The target is a bacterial transcriptional regulator of the Rrf2 family, a group of proteins that bind DNA through a winged helix-turn-helix fold.

Target sequence: MIKERIVTISTRGRYGVRALLAIAKARRPLSTAKISQMEGISLSYLEQIFNRLKRAGLVKAKRGAQGGFALSRPPAQISIGDVVHTLDGPVTFSHCHKPGQDKPCGRAEICPSRQFWSELENTVNSKLLNTTLEDLTNIETGLIEKKRGTGSAANLF

The starting binder was a 72-residue helical miniprotein: PSEEEAIYETQPEAMGMMHEMERLGLATPRFQELFMAFENAFDNDASLEELERLREELAAERERLLEEARNQ

Predicted starting complex, target first:
Amino acid sequence: MIKERIVTISTRGRYGVRALLAIAKARRPLSTAKISQMEGISLSYLEQIFNRLKRAGLVKAKRGAQGGFALSRPPAQISIGDVVHTLDGPVTFSHCHKPGQDKPCGRAEICPSRQFWSELENTVNSKLLNTTLEDLTNIETGLIEKKRGTGSAANLF
Amino acid sequence: PSEEEAIYETQPEAMGMMHEMERLGLATPRFQELFMAFENAFDNDASLEELERLREELAAERERLLEEARNQ
């Protein structure tokens, strides 16, 4: 019996997307302390995440009493893939490339199933790169309106 | 199995615990910080011994939180 395995974006990646979505919705700089309170993410974890995002040029530190972190570009110009790839790397279903090996499994140059898995990886990574923080805010707004109209709740993120 | 293979096997176990605790609503800030310590050690090529120690600390906190939740 094959056991079910979780295939997922890393915790850093997921938390990074949530943090930047919070900033995008606020339309102003937010401190890591405020985001920690809003999202239930530990402050030290957020500080690590924002250090990486700042080095990648996705956020900028802002000084002053209303300071914190702001997006370096409008939310429509920051993709989910930008965030996830910075924090976690591209999504892969790699199984032929064992850790510590320089090469894929031996006969990879002609492997129809490997080509299919590569195409699936490309599809997933393309979806991430074509979905923006603004797109997520629009999806969230639609779900809130649907919940108010139906009384149902959906947890997207 | 090589030491390198054993190192890479620690990661699915830690990730599984994080996903479980998130699903249960028990991924407290302290639990997240223990998981972050594991992530950082793994990314910095820590020894198998250190990764196993961090995974065990994460597992101990998991058990503590589950027991606390059962008593509520």
């Amino acid at each position: 019996m094959i056991k079910e395995r979780i295939v997922t974006i890393s915790t850093r990646g997921r938390y990074g997307v949530r943090a930047l979505l919070a900033i995008a919705k606020a339309r102003r700089p937010l401190s890591t302390a405020k985001i920690s309170q809003m999202e239930g993410i530990s402050l030290s974890y957020l500080e690590q995440i924002f250090n990486r995002l700042k080095r990648a040029g996705l956020v900028k530190a802002k000084r002053g009493a209303q300071g914190g972190f702001a997006l370096s570009r409008p939310p429509a110009q920051i993709s989910i893939g930008d965030v996830v790839h910075t924090l976690d790397g591209p999504v892969t279903f790699s199984h032929c490339h064992k850790p510590g090996q320089d090469k894929p499994c031996g006969r990879a140059e002609i492997c129809p199933s490997r080509q299919f898995w590569s195409e699936l990886e490309n599809t997933v990574n393309s979806k991430l790169l074509n979905t923006t923080l603004e797109d997520l805010t629009n999806i969230e707004t639609g779900l809130i309106e649907k919940k108010r109209g139906t009384g149902s709740a959906a947890n997207l993120f | 199995p090589s030491e390198e293979e054993a190192i890479y096997e620690t990661q699915p176990e830690a990730m599984g615990m994080m996903h479980e605790m998130e699903r249960l609503g028990l991924a407290t800030p302290r639990f997240q910080e223990l998981f972050m310590a594991f992530e950082n050690a793994f990314d910095n090529d820590a020894s198998l011994e250190e990764l196993e120690r961090l995974r065990e600390e994460l597992a101990a906190e998991r058990e503590r939180l589950l027991e606390e939740a059962r008593n509520q």

The site centred on two helical stretches of the target, one carrying Thr11, Arg12, Arg14 and Tyr15, the other Ser44, Tyr45, Gln48 and Arg52. Around them lay loops, including the N-terminal segment and the run from Gly40 to Ser42. The binder faced this surface with its first and second helices.

All structures and binding outcomes here were computed, and none was measured. Each design was made from, and compared with, the best one up to that point, called the template. Substitutions always refer to the binder.

## Design 1: Phe35Met

Phe35Met, in helix 2, strengthened predicted binding. The phenylalanine had rested against target Thr11, whereas methionine only grazed it. The new contacts appeared elsewhere: binder Glu39 hydrogen-bonded to the backbone of target Thr11 and Arg12, and binder Met15 settled against target Thr8. Replacing a rigid ring with a slimmer, flexible chain may have let these neighbours approach more closely. This design became the template.

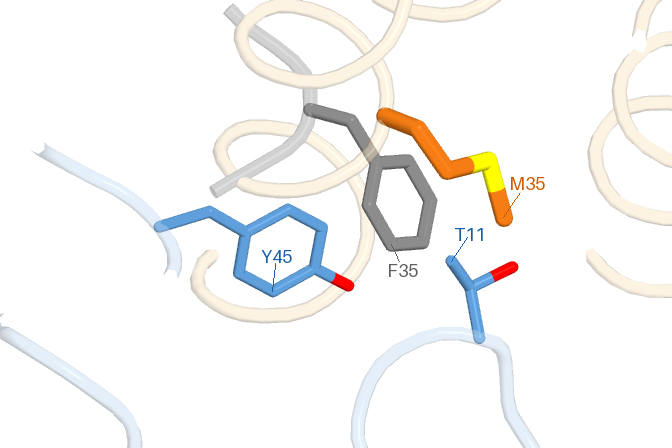
Phe35Met beside target Thr11 and Tyr45, with the old side chain in gray, the new one in orange and target residues in blue. Here and below, any dashes link polar atoms that lie close in one sampled model; the description keeps to bonds found in a majority of the models.

## Design 2: Gln11Tyr

With Gln11Tyr in helix 1, predicted binding was weaker. The glutamine had made no consistent contact, and the tyrosine only brushed target Thr8 and Ser10, while binder Met15 gained a contact with that same serine. These small changes did not explain the loss. The template kept Gln11.

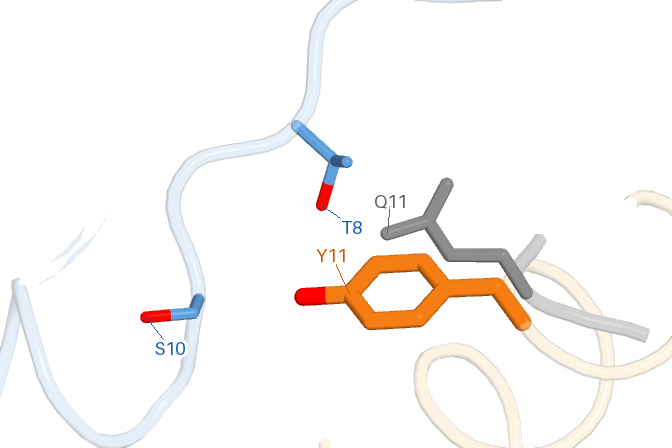
Gln11Tyr with target Thr8 and Ser10.

## Design 3: Pro12Gln/Met15Gln/Leu24Ala

Pro12Gln/Met15Gln/Leu24Ala, all in helix 1, gave stronger predicted binding. Binder Pro12 had lightly touched target Arg5 and Ile6, and its replacement hydrogen-bonded to the Ile6 backbone. Binder Gln15 exchanged the methionine's contact with target Thr8 for one with Ser10, and hydrogen-bonded to both the backbone and side chain of target Thr11. Position 24 stayed clear of the target.

A glutamine amide can both donate and accept hydrogen bonds, which suits a stretch rich in hydroxyls and exposed backbone. The gain could not be assigned to any one substitution, and all three entered the template.

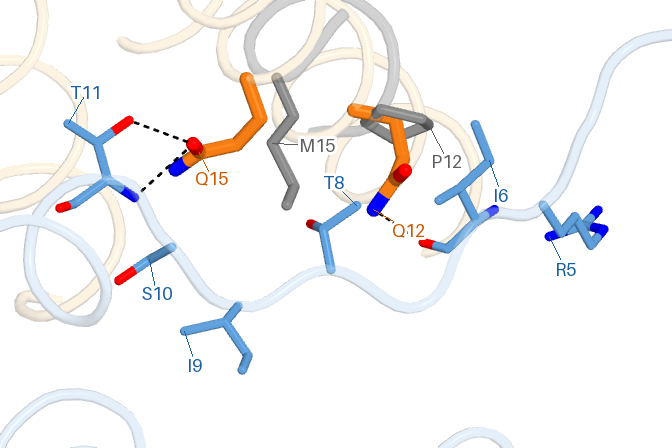
Met15Gln and Pro12Gln along the target segment that includes Arg5, Ile6, Thr8, Ser10 and Thr11.

## Design 4: Glu5Tyr/Met36Ala/Asn40Val

Predicted binding fell sharply with Glu5Tyr/Met36Ala/Asn40Val. In helix 2, Met36 had lain across target Ser44, Tyr45 and Gln48, but alanine reached only Tyr45. Binder Asn40 had hydrogen-bonded to target Gln48 and Arg52, which a valine side chain cannot do, and the valine merely skimmed target Arg12 and Gln48. Position 5, in helix 1, made no contact either way. The combined loss of buried surface and polar bonds was the likely cause, and the design was dropped.

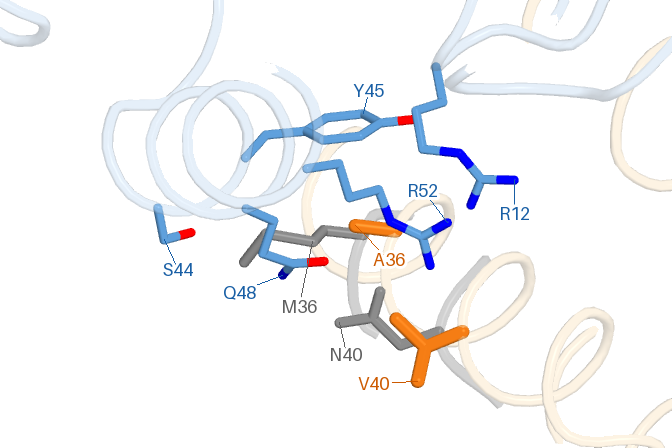
Met36Ala and Asn40Val facing target Arg12, Ser44, Tyr45, Gln48 and Arg52.

## Design 5: Glu9Tyr/Gln32Ile/Met36Arg/Asn40Glu

Glu9Tyr/Gln32Ile/Met36Arg/Asn40Glu made predicted binding much weaker, and the binder could not be placed reliably. In the template, helix 2's Gln32 nestled among target Tyr15, Ile41 and Tyr45 while hydrogen-bonding to the backbone of Gly40 and Ser42. An isoleucine side chain cannot make those bonds. Arginine at 36 also brought positive charge toward an already basic surface, and the binder's Asn40 amide was gone. Glu9, in helix 1, had been free of the target. Any of the helix 2 changes could have been responsible, and nothing was kept.

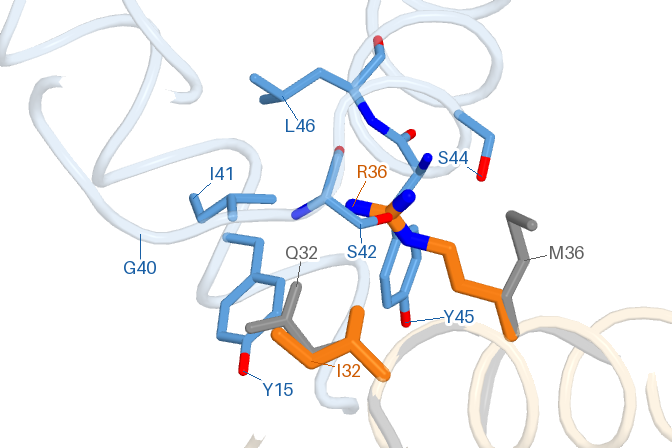
Gln32Ile and Met36Arg laid onto the template's pose, near target Tyr15, Gly40, Ile41, Ser42, Ser44 and Tyr45.

## Design 6: Gln11Tyr/Glu33Asp/Asn44Asp/Glu57Ala

For Gln11Tyr/Glu33Asp/Asn44Asp/Glu57Ala, predicted binding was stronger. In helix 2, Glu33 had leaned on target Ser42 and hydrogen-bonded to Ser44. The shorter aspartate bonded to Ser42 instead, and neighbouring binder Gln32 gained a close contact with that serine, suggesting a snugger fit against the loop.

Binder Tyr11 again only brushed target Thr8 and Ser10, and positions 44 (helix 2) and 57 (helix 3) made no contact. Since Gln11Tyr alone had been unfavourable on an earlier template, Glu33Asp was a plausible source of the gain, though it was not isolated. All four were carried forward.

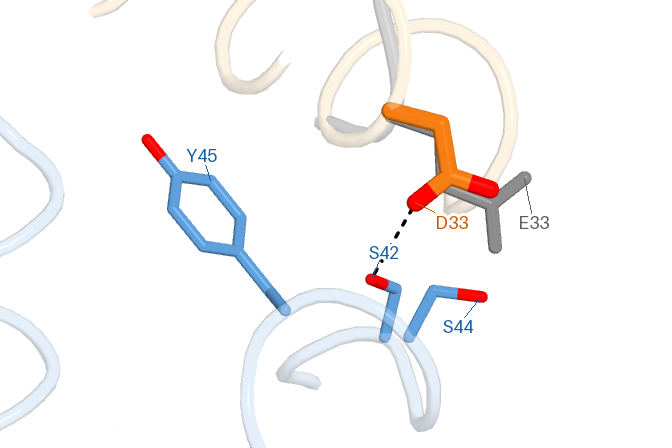
Glu33Asp with target Ser42, Ser44 and Tyr45.

## Design 7: Gln12Thr/Ala14Val/Gln15Met/Asp33Glu

Gln12Thr/Ala14Val/Gln15Met/Asp33Glu weakened predicted binding. In helix 1, threonine at 12 lost the bond to the backbone of target Ile6, and methionine at 15 lost those to target Thr11. Both kept only faint contacts, and position 14 had none. Binder Glu33 reached back to target Ser44, and binder Gln32 no longer pressed against Ser42. New contacts from binder Met18 to target Tyr15 and from binder Pro29 to target Ser42 apparently did not compensate. The template stood.

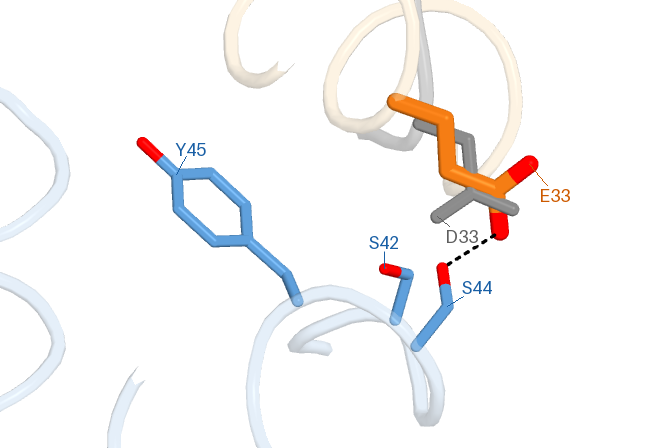
Asp33Glu with target Ser42, Ser44 and Tyr45.

## Design 8: Gln15Leu/Asp33Glu/Met36Leu

Predicted binding was weaker with Gln15Leu/Asp33Glu/Met36Leu. Leucine at 15 could not hydrogen-bond to target Thr11 as the glutamine had, and binder Glu33 switched from target Ser42 to Ser44. Binder Leu36 still covered target Ser44 and Tyr45, and its backbone bonded to Tyr45, but the branched side chain fell short of Gln48. Binder Glu39 gained a contact with target Thr11.

Like design 7, this one paired a nonpolar residue at 15 with glutamate at 33, so the two effects could not be separated. It was set aside.

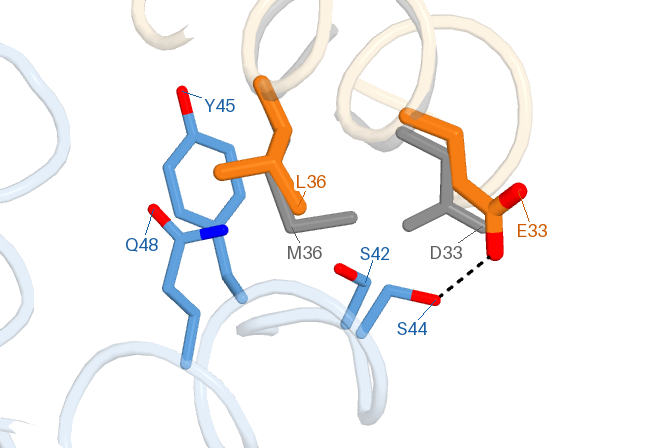
Met36Leu and Asp33Glu against target Ser42, Ser44, Tyr45 and Gln48.

## Design 9: Glu9Ser

Glu9Ser left predicted binding essentially unchanged. Neither side chain at this helix 1 position engaged the target, so the negative charge seemed to contribute little there. The template retained Glu9.

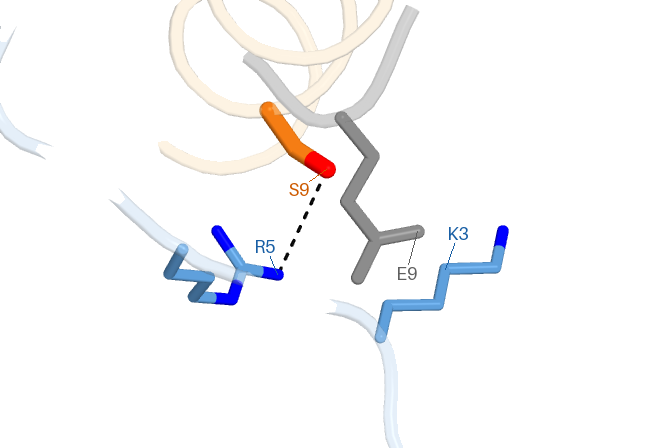
Glu9Ser with target Lys3 and Arg5.

## Design 10: Glu22Met

On its own, Glu22Met in helix 1 lowered predicted binding. The glutamate had formed a salt bridge with target Arg14 and had both hydrogen-bonded to and rested against target Tyr15. Methionine preserved only the nonpolar contact with the tyrosine, which binder Met18 now also touched. The carboxylate therefore appeared to be worth more than added hydrophobic contact, and Glu22 stayed.

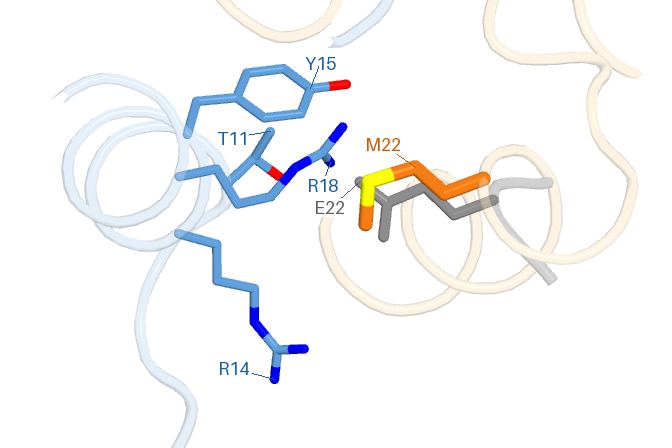
Glu22Met among target Thr11, Arg14, Tyr15 and Arg18.

## Design 11: Pro29Asn/Gln32Ile/Met35Phe/Glu39Asn

Pro29Asn/Gln32Ile/Met35Phe/Glu39Asn, all in helix 2, produced far weaker predicted binding and no dependable model of the complex. Binder Glu39 had formed a salt bridge with target Arg12 and hydrogen-bonded to Tyr45 and to the backbone of Thr11 and Arg12. Asparagine is shorter and neutral, so it probably could not sustain that network. The binder also lost the Gln32 amide and regained the ring whose removal had helped in design 1. Pro29 had only grazed target Ser42. None of the changes was adopted.

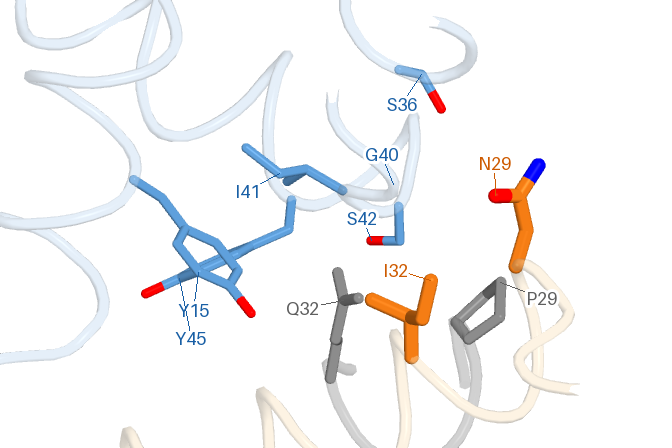
Gln32Ile and Pro29Asn near target Tyr15, Gly40, Ile41, Ser42 and Tyr45.

## Design 12: Gln12Leu

With Gln12Leu, predicted binding was about the same. The leucine, in helix 1, gave up the hydrogen bond to the backbone of target Ile6 and lightly touched Ile6 and Thr8. Binder Tyr8 bonded to the Ile6 backbone instead, which may have offset the loss. Glutamine at 12 thus looked replaceable, although it remained in the template.

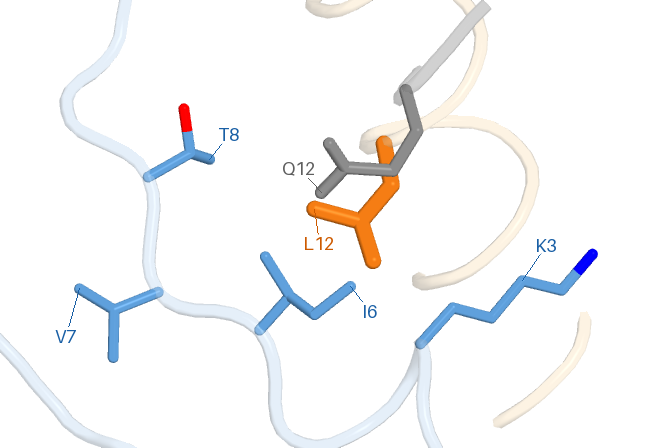
Gln12Leu beside target Lys3, Ile6, Val7 and Thr8.

## Design 13: Glu4Arg/Gln32Ile/Asp44Asn

Glu4Arg/Gln32Ile/Asp44Asn caused a large drop in predicted binding. Binder Ile32 still sat against target Tyr15, Ser42 and Tyr45, but lost Ile41 and the hydrogen bonds to the backbone of Gly40 and Ser42. Filling the space was seemingly not enough where the loop's backbone needed a polar partner.

Reversing the charge at position 4, early in helix 1, also broke a salt bridge to target Lys98 and may have shared the blame. Binder position 44 stayed out of contact, and binder His19 picked up target Val7. The design was discarded.

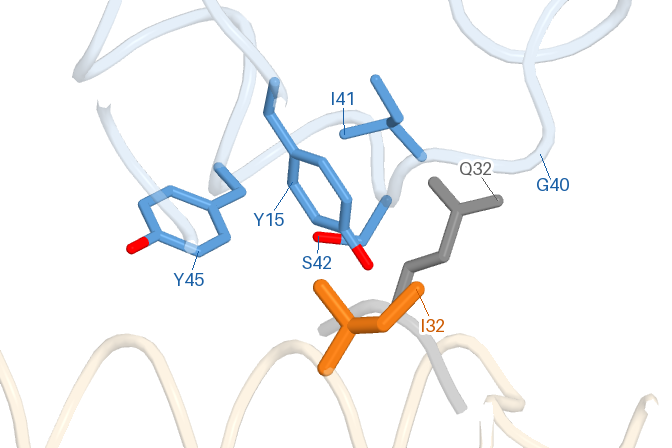
Gln32Ile with target Tyr15, Gly40, Ile41, Ser42 and Tyr45.

## Design 14: Tyr8Phe/Glu9Pro/Gln32Val/Met36Lys

Predicted binding was much weaker for Tyr8Phe/Glu9Pro/Gln32Val/Met36Lys, with no trustworthy placement of the binder. Valine removed the amide at 32, and lysine put a charge where Met36 had covered target Ser44, Tyr45 and Gln48. In helix 1, Tyr8 had rested on target Arg5 and now lacked its hydroxyl. Position 9 had tolerated serine, but proline lacks a backbone NH and could have disturbed the helix. The cause remained unresolved, and the template was unchanged.

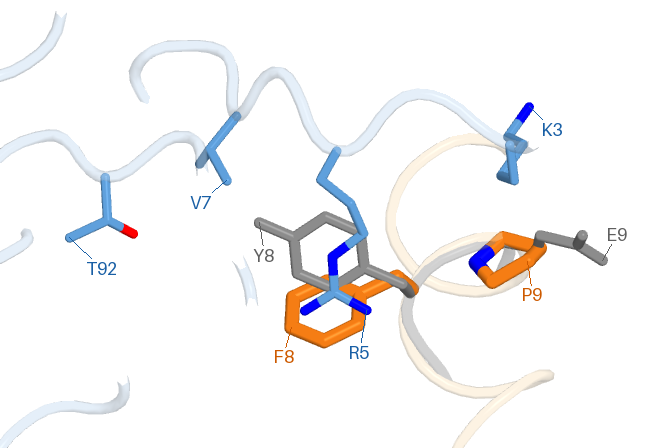
Tyr8Phe and Glu9Pro laid onto the template's pose, with target Lys3, Arg5, Val7 and Thr92.

## Design 15: Glu4Gln/Gln32Glu/Asn40Asp

Glu4Gln/Gln32Glu/Asn40Asp left predicted binding far weaker. Binder Asp40 kept the hydrogen bond to target Gln48 and added salt bridges to Arg12 and Arg52, while binder Gln4 lost the bridge to target Lys98. Binder Glu32 bonded to target Tyr15 and the Ser42 backbone, but no longer to the Gly40 backbone, and it lost contact with Ile41.

Glutamate has nearly the shape of glutamine but cannot donate a hydrogen bond to a backbone carbonyl, and its charge is costly to bury. That may have outweighed the new salt bridges, though no change here was isolated. None was retained.

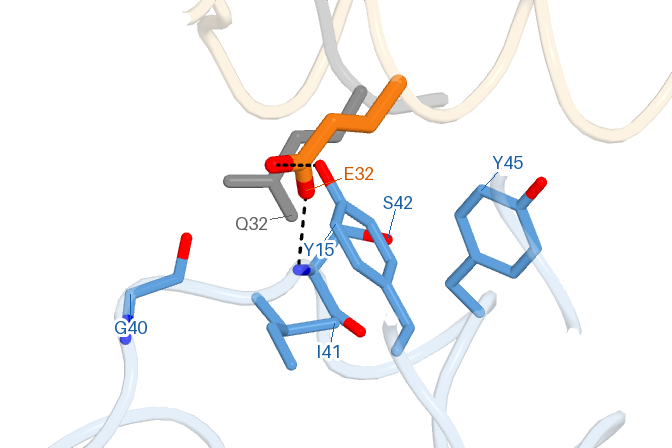
Gln32Glu with target Tyr15, Gly40, Ile41, Ser42 and Tyr45.

## Design 16: Glu22Thr/Met35Val/Met36Gln/Asp43Lys

With Glu22Thr/Met35Val/Met36Gln/Asp43Lys, predicted binding dropped steeply and the binder's position became uncertain. Threonine removed the charge that had paired with target Arg14. In helix 2, Asp43 had formed salt bridges with target Arg12 and Arg52, both of which lysine would be expected to repel. Position 36 became polar, and the lightly engaged Met35 gave way to a β-branched residue less suited to a helix. Lost charge pairing was a reasonable but unproven explanation. The template was kept.

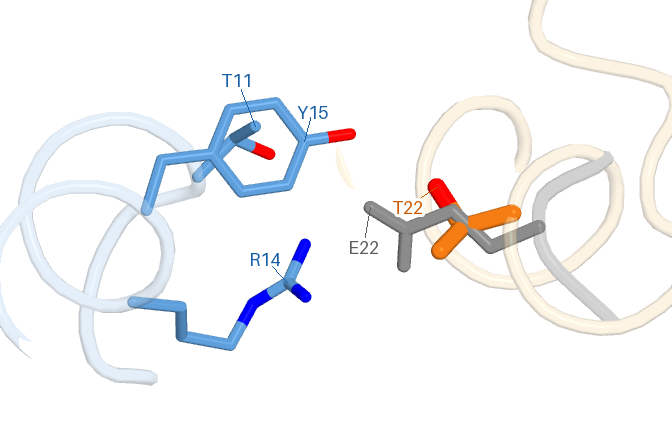
Glu22Thr laid onto the template's pose, near target Thr11, Arg14 and Tyr15.

## Design 17: Met18Arg/Pro29Leu/Asp33Ala/Glu39Asp

Met18Arg/Pro29Leu/Asp33Ala/Glu39Asp greatly weakened predicted binding, and no reliable complex emerged. Met18, in helix 1, had lain against target Thr11, and arginine there would bring positive charge near target Arg14. Alanine at 33 could not bond to target Ser42, which binder Pro29 had also skimmed. Aspartate at 39 kept the charge but may have been too short to span target Tyr45, Arg12 and the Thr11 backbone. The contributions could not be separated, and the design was dropped.

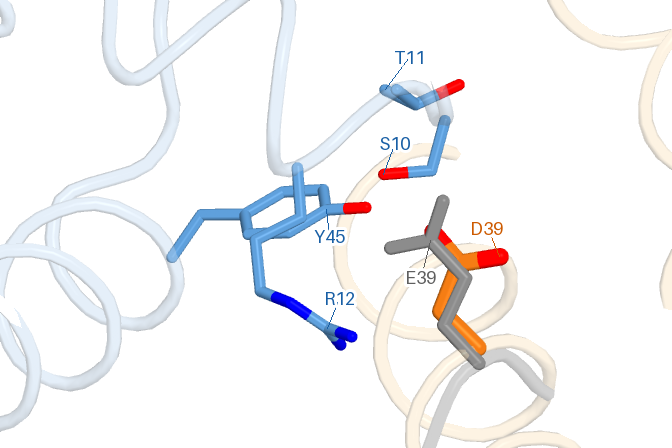
Glu39Asp laid onto the template's pose, with target Ser10, Thr11, Arg12 and Tyr45.

## Design 18: Met36Phe

Predicted binding was weaker with Met36Phe in helix 2. The ring met target Tyr45 and Gln48 but missed Ser44. Alanine and leucine had also each covered only part of this patch, so methionine's long, flexible chain seemed the best match for its shape. Met36 was retained.

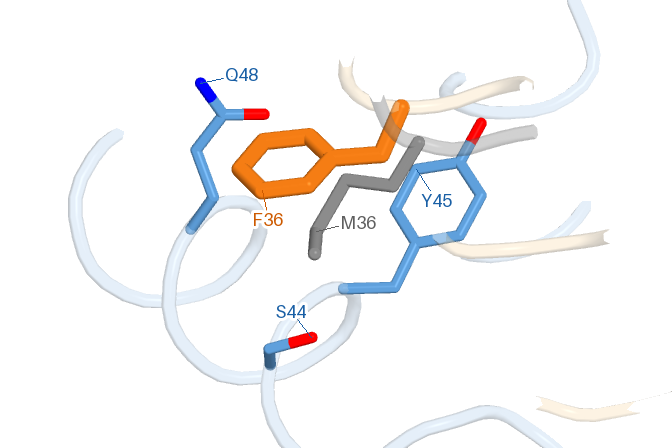
Met36Phe against target Ser44, Tyr45 and Gln48.

## Design 19: Tyr11Gln/Gln15Met/Asp33Glu/Met35Phe

Tyr11Gln/Gln15Met/Asp33Glu/Met35Phe restored four starting residues and made predicted binding much weaker. Binder Gln11 made no contact, and binder Met15 lacked the hydrogen bonds to target Thr11. Binder Glu33 bonded to both target Ser42 and Ser44, and binder Met18 and Pro29 gained contacts, but binder His19 lost target Arg14.

As binder Phe35 returned to target Thr11, binder Glu39 lost its bond to that residue's backbone. This mirrored design 1 and supported the inference that the ring hindered the glutamate's approach. The template stayed as it was.

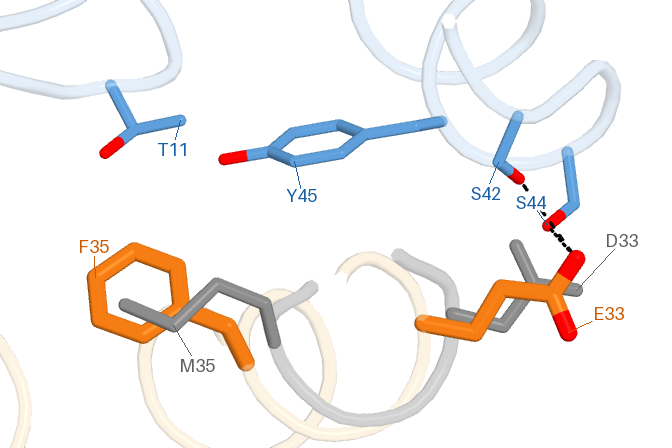
Asp33Glu and Met35Phe with target Thr11, Ser42, Ser44 and Tyr45.

## The resulting binder

Design 6 was the best overall, with a confidently modelled interface and far stronger predicted binding than the start. It carried Gln11Tyr/Pro12Gln/Met15Gln/Leu24Ala/Glu33Asp/Phe35Met/Asn44Asp/Glu57Ala.

Its sequence: PSEEEAIYETYQEAQGMMHEMERAGLATPRFQDLMMAFENAFDDDASLEELERLREALAAERERLLEEARNQ

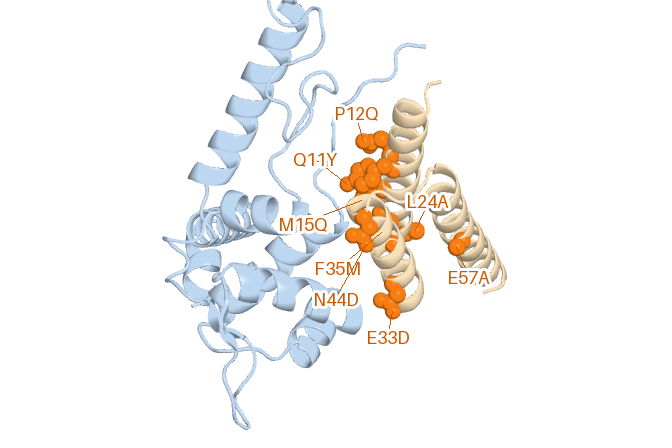
The whole final complex, with the target in pale blue, the binder in pale orange and side chains that differ from the start as orange spheres.

## What the target wants

The predictions favoured acidic side chains opposite the target's arginines: binder Glu22 at Arg14, Glu39 at Arg12, and Asp43 between Arg12 and Arg52. Only Glu22 was tested alone. Binder Glu4 paired with target Lys98, but its importance remained uncertain.

They also favoured polar groups that could reach the target's backbone. Binder Gln32 bonded to the loop at target Gly40 and Ser42, and every design that replaced it had far weaker predicted binding, always with other changes present. Binder Gln15 at target Thr11, the short Asp33 at target Ser42 and Asn40 at target Gln48 completed the polar network, again on evidence from combined substitutions.

In the nonpolar contacts, flexible methionine was preferred to phenylalanine, both at binder position 36, across target Ser44, Tyr45 and Gln48, and at 35, near target Thr11. Binder Met18 also covered that threonine. Position 9 accepted serine and position 12 accepted leucine with little predicted effect.

The predictions argued against rings at binder positions 35 and 36 and against losing the carboxylate at 22. More tentatively, they argued against nonpolar residues at 15 or 32, an acid at 32, a shorter side chain at 39, and positive charge facing the target's arginines.